# Substitutions in an antibody Fv modelled against ribonuclease P protein

Target, the ribonuclease P protein component from Bacteroidota: MERPLSAVPDQQFPKRERLTSKKKIEELFKKGSSVYLYPFRLQYLPGPPADDARPEVLFSVSKRYFKRAVDRNLIRRRLREAYRTSRAELLGGVPPAKLPACVAFVYTAKEPLAFDLLKKKLILVWQRMLLQEEPPKSSSK

Starting Fv, numbered sequentially along each chain: VH: EVQLQQSGAELVRPGASVKLSCTASGFSITNAEIHWVKQRPEQGLEWIGRIEPRNDRKRYAPKFQDKATITADTSSNTAYLQLSSLTSEDTAVYYCTRIDRFDPPGFDYWGQGTTLTVSS VL: DIQMTQTTSSLSASLGDRVTISCRASQDIDIMLNWYQQKPDGTVKLLIYYAKDLESGVPSRFSGSGSGTDYSLTISNLEQEDIATYFCQQSFSLSWTFGGGTKLEIK

All structures and binding effects were computed rather than measured, and may be mistaken.

## Candidate 1

VH arginine 101 to phenylalanine was combined with VL aspartate 53 to asparagine. The arginine had packed against target Phe29 and hydrogen-bonded to its backbone, while the aspartate lay against target Lys110. With the parent sequence as the baseline, predicted affinity stayed about level, and neither substitution was kept. VH Phe101 packed against target Phe29, Arg41 and Gln43, perhaps offsetting the lost hydrogen bond. VL Asn53 made no stable contact.

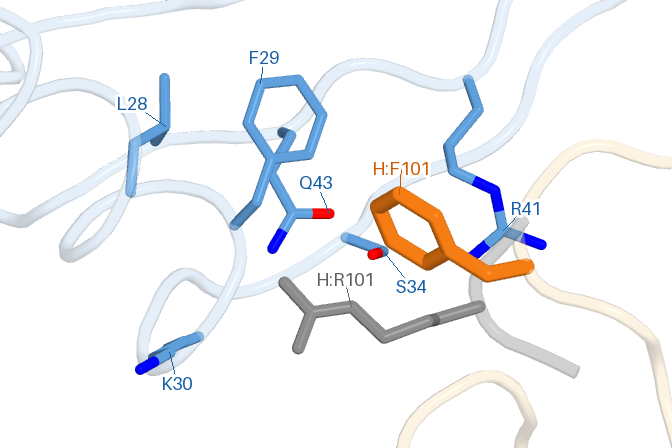
VH arginine 101 (gray) to phenylalanine (orange), with target residues including Phe29, Arg41 and Gln43 (blue). Each close-up shows one of several predicted models, with close polar atoms joined by dashes; the text goes by what most predictions agree on, which may be fewer bonds.

## Candidate 2

This candidate paired VH arginine 50 to leucine with VL tyrosine 50 to phenylalanine. The arginine had grazed target Ser34 and Gln132. The tyrosine had packed against target Tyr38 and Thr108, hydrogen-bonding to the latter. Predicted engagement of the target persisted essentially unchanged, and the parent sequence stood. The leucine made no lasting contact, while the phenylalanine retained the packing, suggesting that the ring mattered more than its hydroxyl.

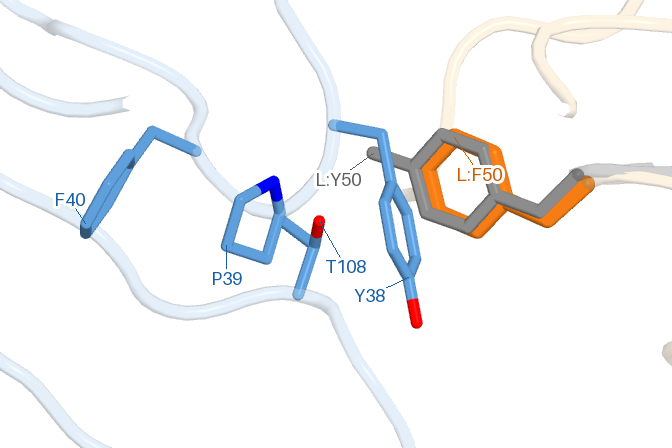
VL tyrosine 50 to phenylalanine, beside target Tyr38 and Thr108.

## Candidate 3

The substitution VH glycine 106 to methionine altered a CDR-H3 position with no stable target contact. Once it was made, the modelled interaction was strengthened, and this candidate became the parent sequence. The methionine only brushed target Arg64, too little to explain the gain. It may instead have steadied the loop.

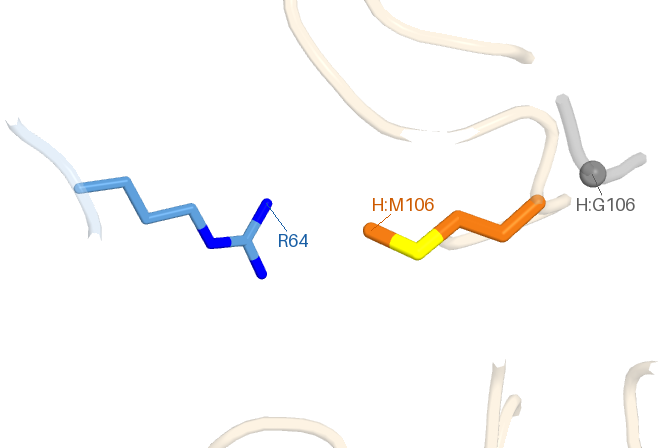
VH glycine 106 to methionine, with target Arg64.

## Candidate 4

VH glutamate 33 to tyrosine accompanied VL tyrosine 50 to tryptophan. The glutamate had formed a hydrogen bond with target Tyr36 and a salt bridge with Arg41, and the tyrosine had contacted target Tyr38 and Thr108. Owing to the pair, the predicted complex weakened greatly, and both were dropped. No reliable binding mode emerged. Loss of the salt bridge or crowding by either larger side chain could have been responsible.

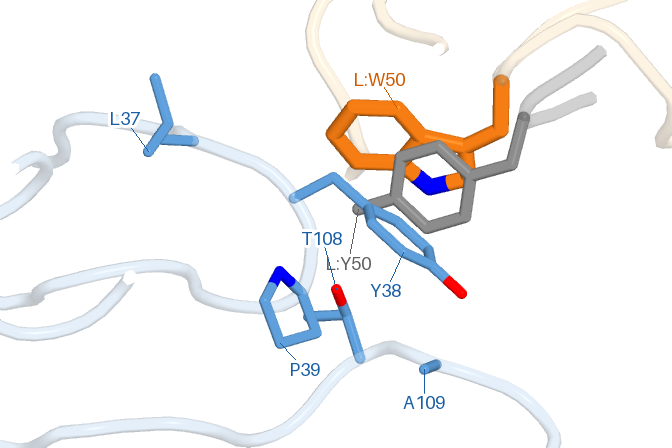
VL tyrosine 50 to tryptophan, near target Tyr38 and Thr108.

## Candidate 5

VL aspartate 30 to lysine replaced the CDR-L1 salt-bridge partner of target Lys121. Relative to the parent sequence, it sharply lowered predicted affinity and was rejected. The Fv could not be placed with confidence, probably because an attractive ion pair had given way to two repelling positive charges.

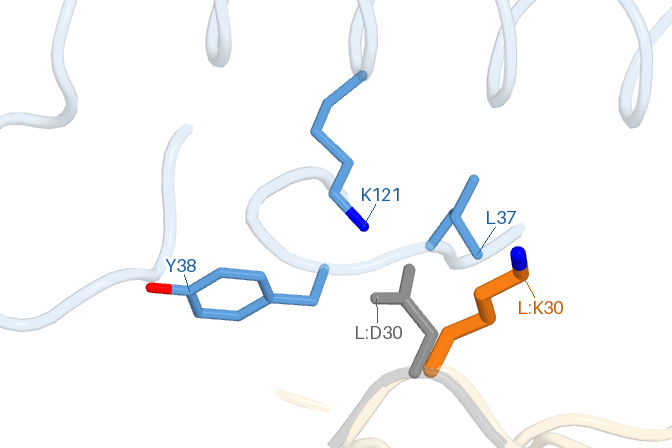
VL aspartate 30 to lysine, with target Leu37, Tyr38 and Lys121.

## Candidate 6

VH proline 104 to isoleucine was tested with VL aspartate 30 to leucine. The proline had rested on target Thr108, and the aspartate had paired with target Lys121. Modelled engagement of the target waned, so the parent sequence was retained. The isoleucine packed against target Tyr65 instead, and the leucine scarcely reached target Tyr38 and Lys121. The missing salt bridge was a plausible cause, consistent with candidate 5, although losing proline's rigidity may have contributed.

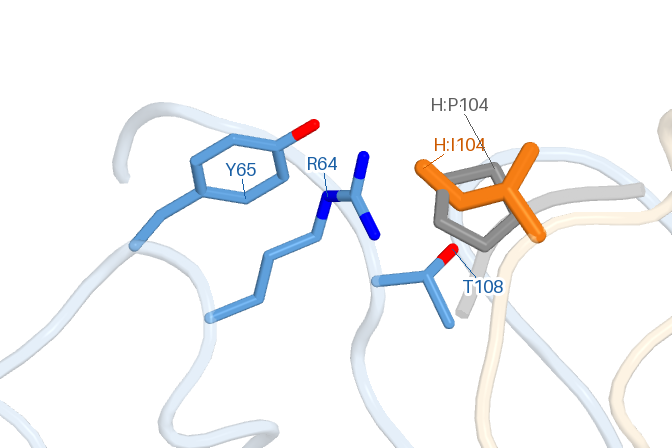
VH proline 104 to isoleucine, with target Arg64, Tyr65 and Thr108.

## Candidate 7

VH arginine 101 to lysine was joined by VL aspartate 53 to leucine. The original side chains had contacted target Phe29 and Lys110, respectively. Once both were replaced, the predicted interaction was severely undermined, and the pair was discarded. Each new residue still packed against the same partner. The hydrogen bond to the target Phe29 backbone disappeared, but candidate 1 had tolerated that loss, so the contacts did not explain the decline.

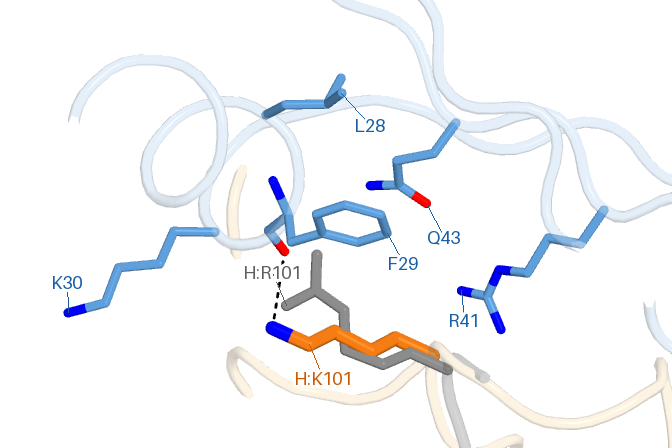
VH arginine 101 to lysine, near target Phe29 and Arg41.

## Candidate 8

This candidate carried VH arginine 54 to tyrosine and VL tyrosine 49 to phenylalanine. The arginine had hydrogen-bonded to target Ser34 and the Phe29 backbone and packed against Lys30, but sat near the like-charged Arg41. The framework tyrosine had hydrogen-bonded to target Tyr65. With these substitutions, the modelled complex strengthened, and both were carried forward. VH Tyr54 still packed against target Lys30, and VL Phe49 lay against target Tyr65 and Lys110. Reduced repulsion or better aromatic packing may have helped, although VH Arg101 now approached target Arg41.

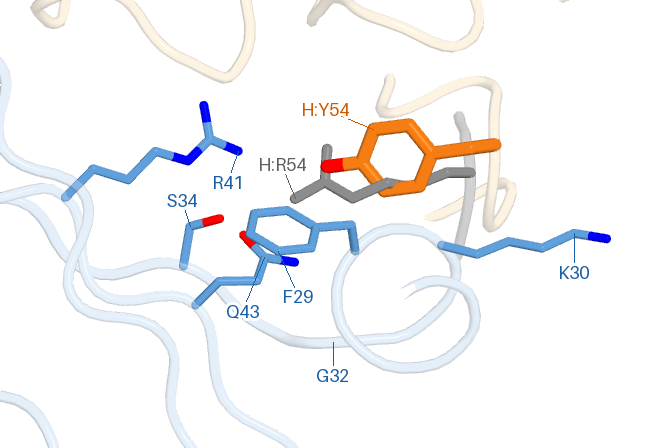
VH arginine 54 to tyrosine, with target Phe29, Lys30, Ser34 and Arg41.

## Candidate 9

VL leucine 94 to glutamate changed a CDR-L3 residue that had no persistent target contact. Against the parent sequence, it raised predicted affinity and was adopted. The glutamate hydrogen-bonded to target Gln132, and its negative charge may also have suited this basic protein.

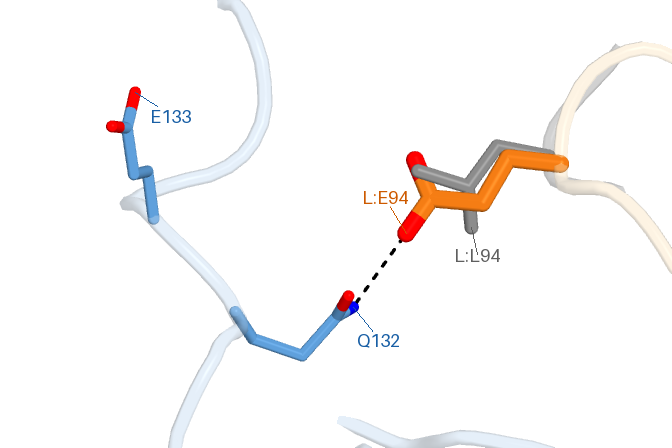
VL leucine 94 to glutamate, beside target Gln132 and Glu133.

## Candidate 10

VH arginine 57 to tyrosine and VH lysine 58 to threonine altered neighbors in CDR-H2. The arginine had hydrogen-bonded to target Ser33, and the lysine had only skimmed target Ser139. Predicted engagement of the target intensified, making this the new parent sequence.

The tyrosine packed against target Ser33, Glu134, Pro135 and Lys137 and hydrogen-bonded to Glu134. The threonine bonded to the target Pro136 backbone and packed against Ser138, to which VH Asp56 also gained hydrogen bonds. Together, the substitutions appeared to secure the target's C-terminal tail while removing positive charge near its lysines.

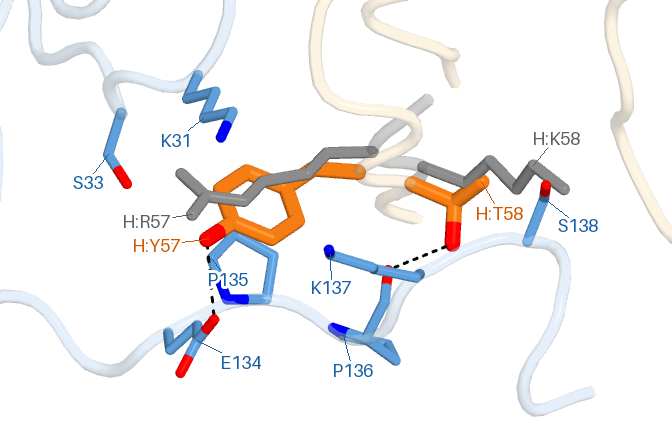
VH arginine 57 to tyrosine and lysine 58 to threonine, with target Ser33 and Glu134 through Ser138.

## Candidate 11

VH proline 105 to tyrosine was combined with VL leucine 54 to phenylalanine. The proline had packed against target Tyr36, and the leucine's backbone had hydrogen-bonded to target Lys110. Once these were introduced, the predicted interaction was badly undermined, and neither was kept. No dependable binding geometry was found. Tyrosine may have overfilled the space or reshaped CDR-H3, but a contribution from the phenylalanine could not be excluded.

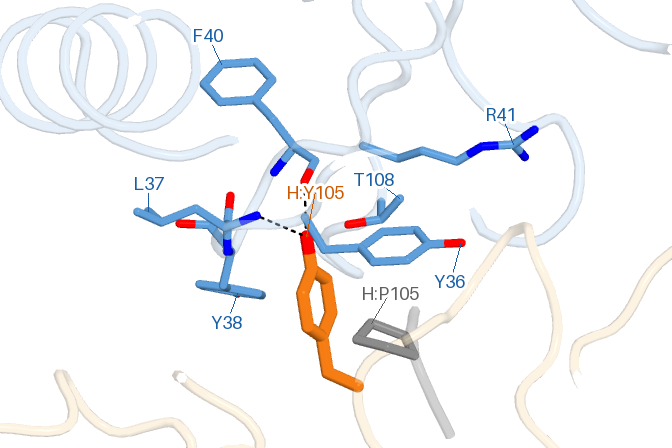
VH proline 105 to tyrosine, near target Tyr36, Tyr38 and Arg41.

## Candidate 12

VH methionine 106 to glutamate replaced a side chain in marginal contact with target Arg64 and Tyr65. Owing to this substitution, the computed complex weakened markedly, and methionine was retained. Despite the nearby arginine, the glutamate found no stable partner, and contacts from VH Glu33, Glu52 and Tyr57 were lost. This suggested that the position supported the binding site best with a hydrophobic side chain.

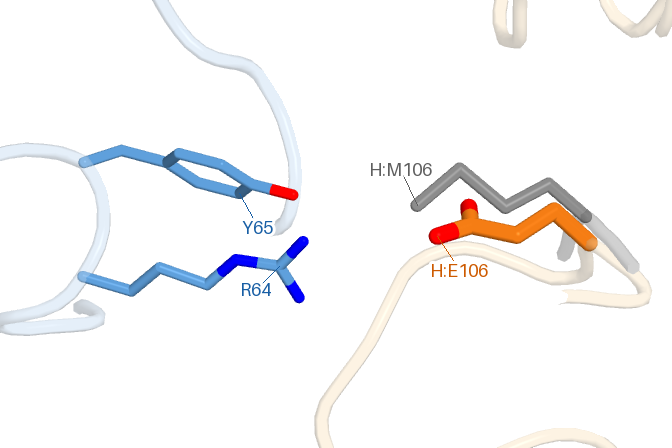
VH methionine 106 to glutamate, with target Arg64 and Tyr65.

## Candidate 13

VH proline 104 to aspartate was paired with VL tyrosine 50 to leucine. The proline had packed against target Tyr65 and Thr108, while the tyrosine lay against target Tyr38 and hydrogen-bonded to Thr108. Compared with the parent sequence, predicted affinity fell steeply, and the candidate was set aside. Its placement on the target was uncertain. Removing either ring could have disrupted the packing around target Thr108.

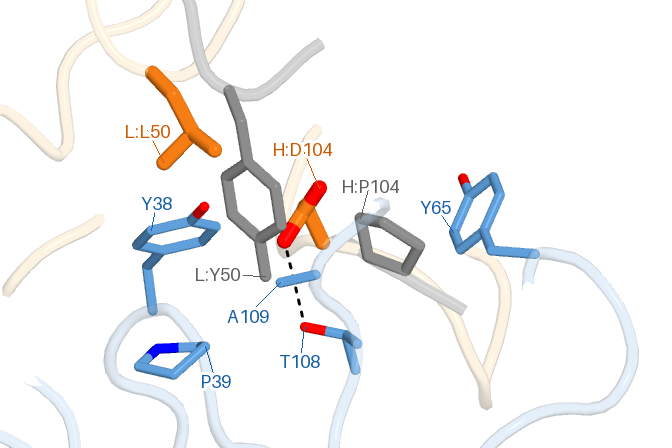
VH proline 104 to aspartate and VL tyrosine 50 to leucine, with target Tyr38, Tyr65 and Thr108.

## Candidate 14

VH aspartate 56 to asparagine accompanied VL isoleucine 31 to arginine. The aspartate had hydrogen-bonded to target Ser138 and Ser139, and the isoleucine had packed against target Tyr38. Modelled engagement of the target waned, and the parent sequence stood. The asparagine merely grazed target Ser138, the arginine held no stable contact, and VH Glu33 lost contact with target Tyr36. Either a looser tail or lost hydrophobic packing could account for the result.

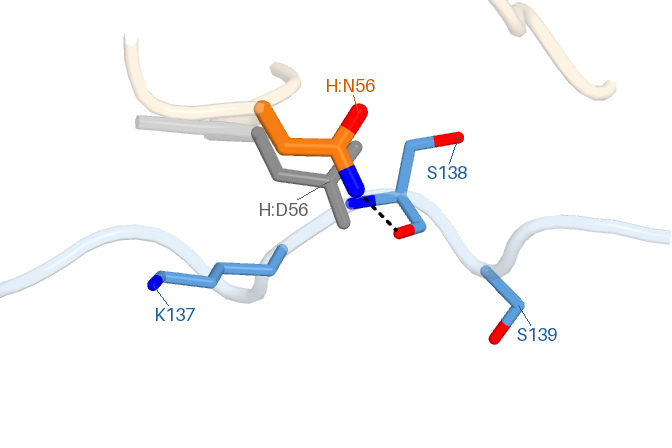
VH aspartate 56 to asparagine, beside target Lys137, Ser138 and Ser139.

## Candidate 15

VH tyrosine 57 to lysine was tested with VL isoleucine 31 to valine. The tyrosine had bridged target Ser33 and the tail, and the isoleucine had rested on target Tyr38. Once both were made, the predicted interaction was undermined, and neither was adopted. Valine preserved its packing, but lysine only hydrogen-bonded to target Ser33, and VH Asp56 lost bonds to target Ser138. Loss of the aromatic surface supporting the tail was therefore the likelier cause.

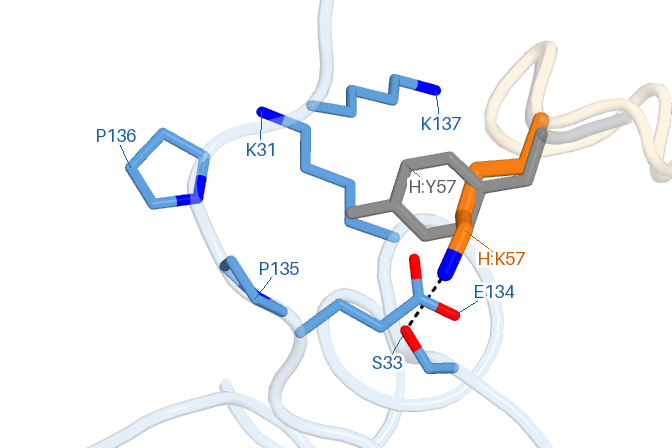
VH tyrosine 57 to lysine, with target Ser33, Glu134, Pro135 and Lys137.

## Final design and target preferences

Candidate 10 was the best overall, with a confidently modelled interface and far stronger predicted binding than the starting Fv. It carried VH Tyr54, Tyr57, Thr58 and Met106, with VL Phe49 and Glu94.

Final sequence: VH: EVQLQQSGAELVRPGASVKLSCTASGFSITNAEIHWVKQRPEQGLEWIGRIEPYNDYTRYAPKFQDKATITADTSSNTAYLQLSSLTSEDTAVYYCTRIDRFDPPMFDYWGQGTTLTVSS VL: DIQMTQTTSSLSASLGDRVTISCRASQDIDIMLNWYQQKPDGTVKLLIFYAKDLESGVPSRFSGSGSGTDYSLTISNLEQEDIATYFCQQSFSESWTFGGGTKLEIK

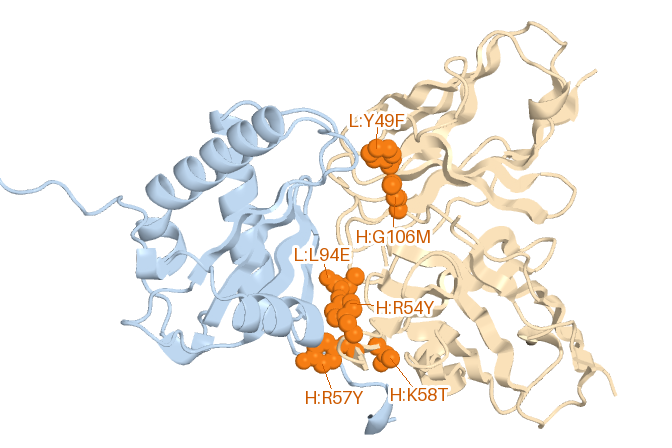
The final complex, with the target pale blue, the Fv pale orange and side chains differing from the start as orange spheres.

The predictions favored acidic side chains facing the target's basic residues: VL Asp30 at Lys121, VH Glu33 at Arg41, and VH Asp103, VH Asp108 and VL Glu55 at Arg64. Of these, only VL Asp30 was tested alone. Glutamate also outperformed leucine at VL 94, although its hydrogen bond did not persist in the final model.

Rings and hydrophobic side chains covered the target's aromatic surface, with VH Pro105 on Tyr36, VL Ile31, Met32 and Tyr50 on Tyr38, and VH Pro104 and VL Phe49 on Tyr65. Target Phe29 accommodated arginine or phenylalanine at VH 101. The target's tail was best held by an aromatic VH Tyr57 flanked by hydrogen-bonding Asp56 and Thr58.

The predictions argued most clearly against positive charge at VL 30 and against glutamate at VH 106, where methionine was preferred. Less directly, because the evidence came from paired substitutions, they discouraged replacing VH Pro104 or Pro105, substantially resizing VL Tyr50, or introducing basic residues at VH 57 and VL 31.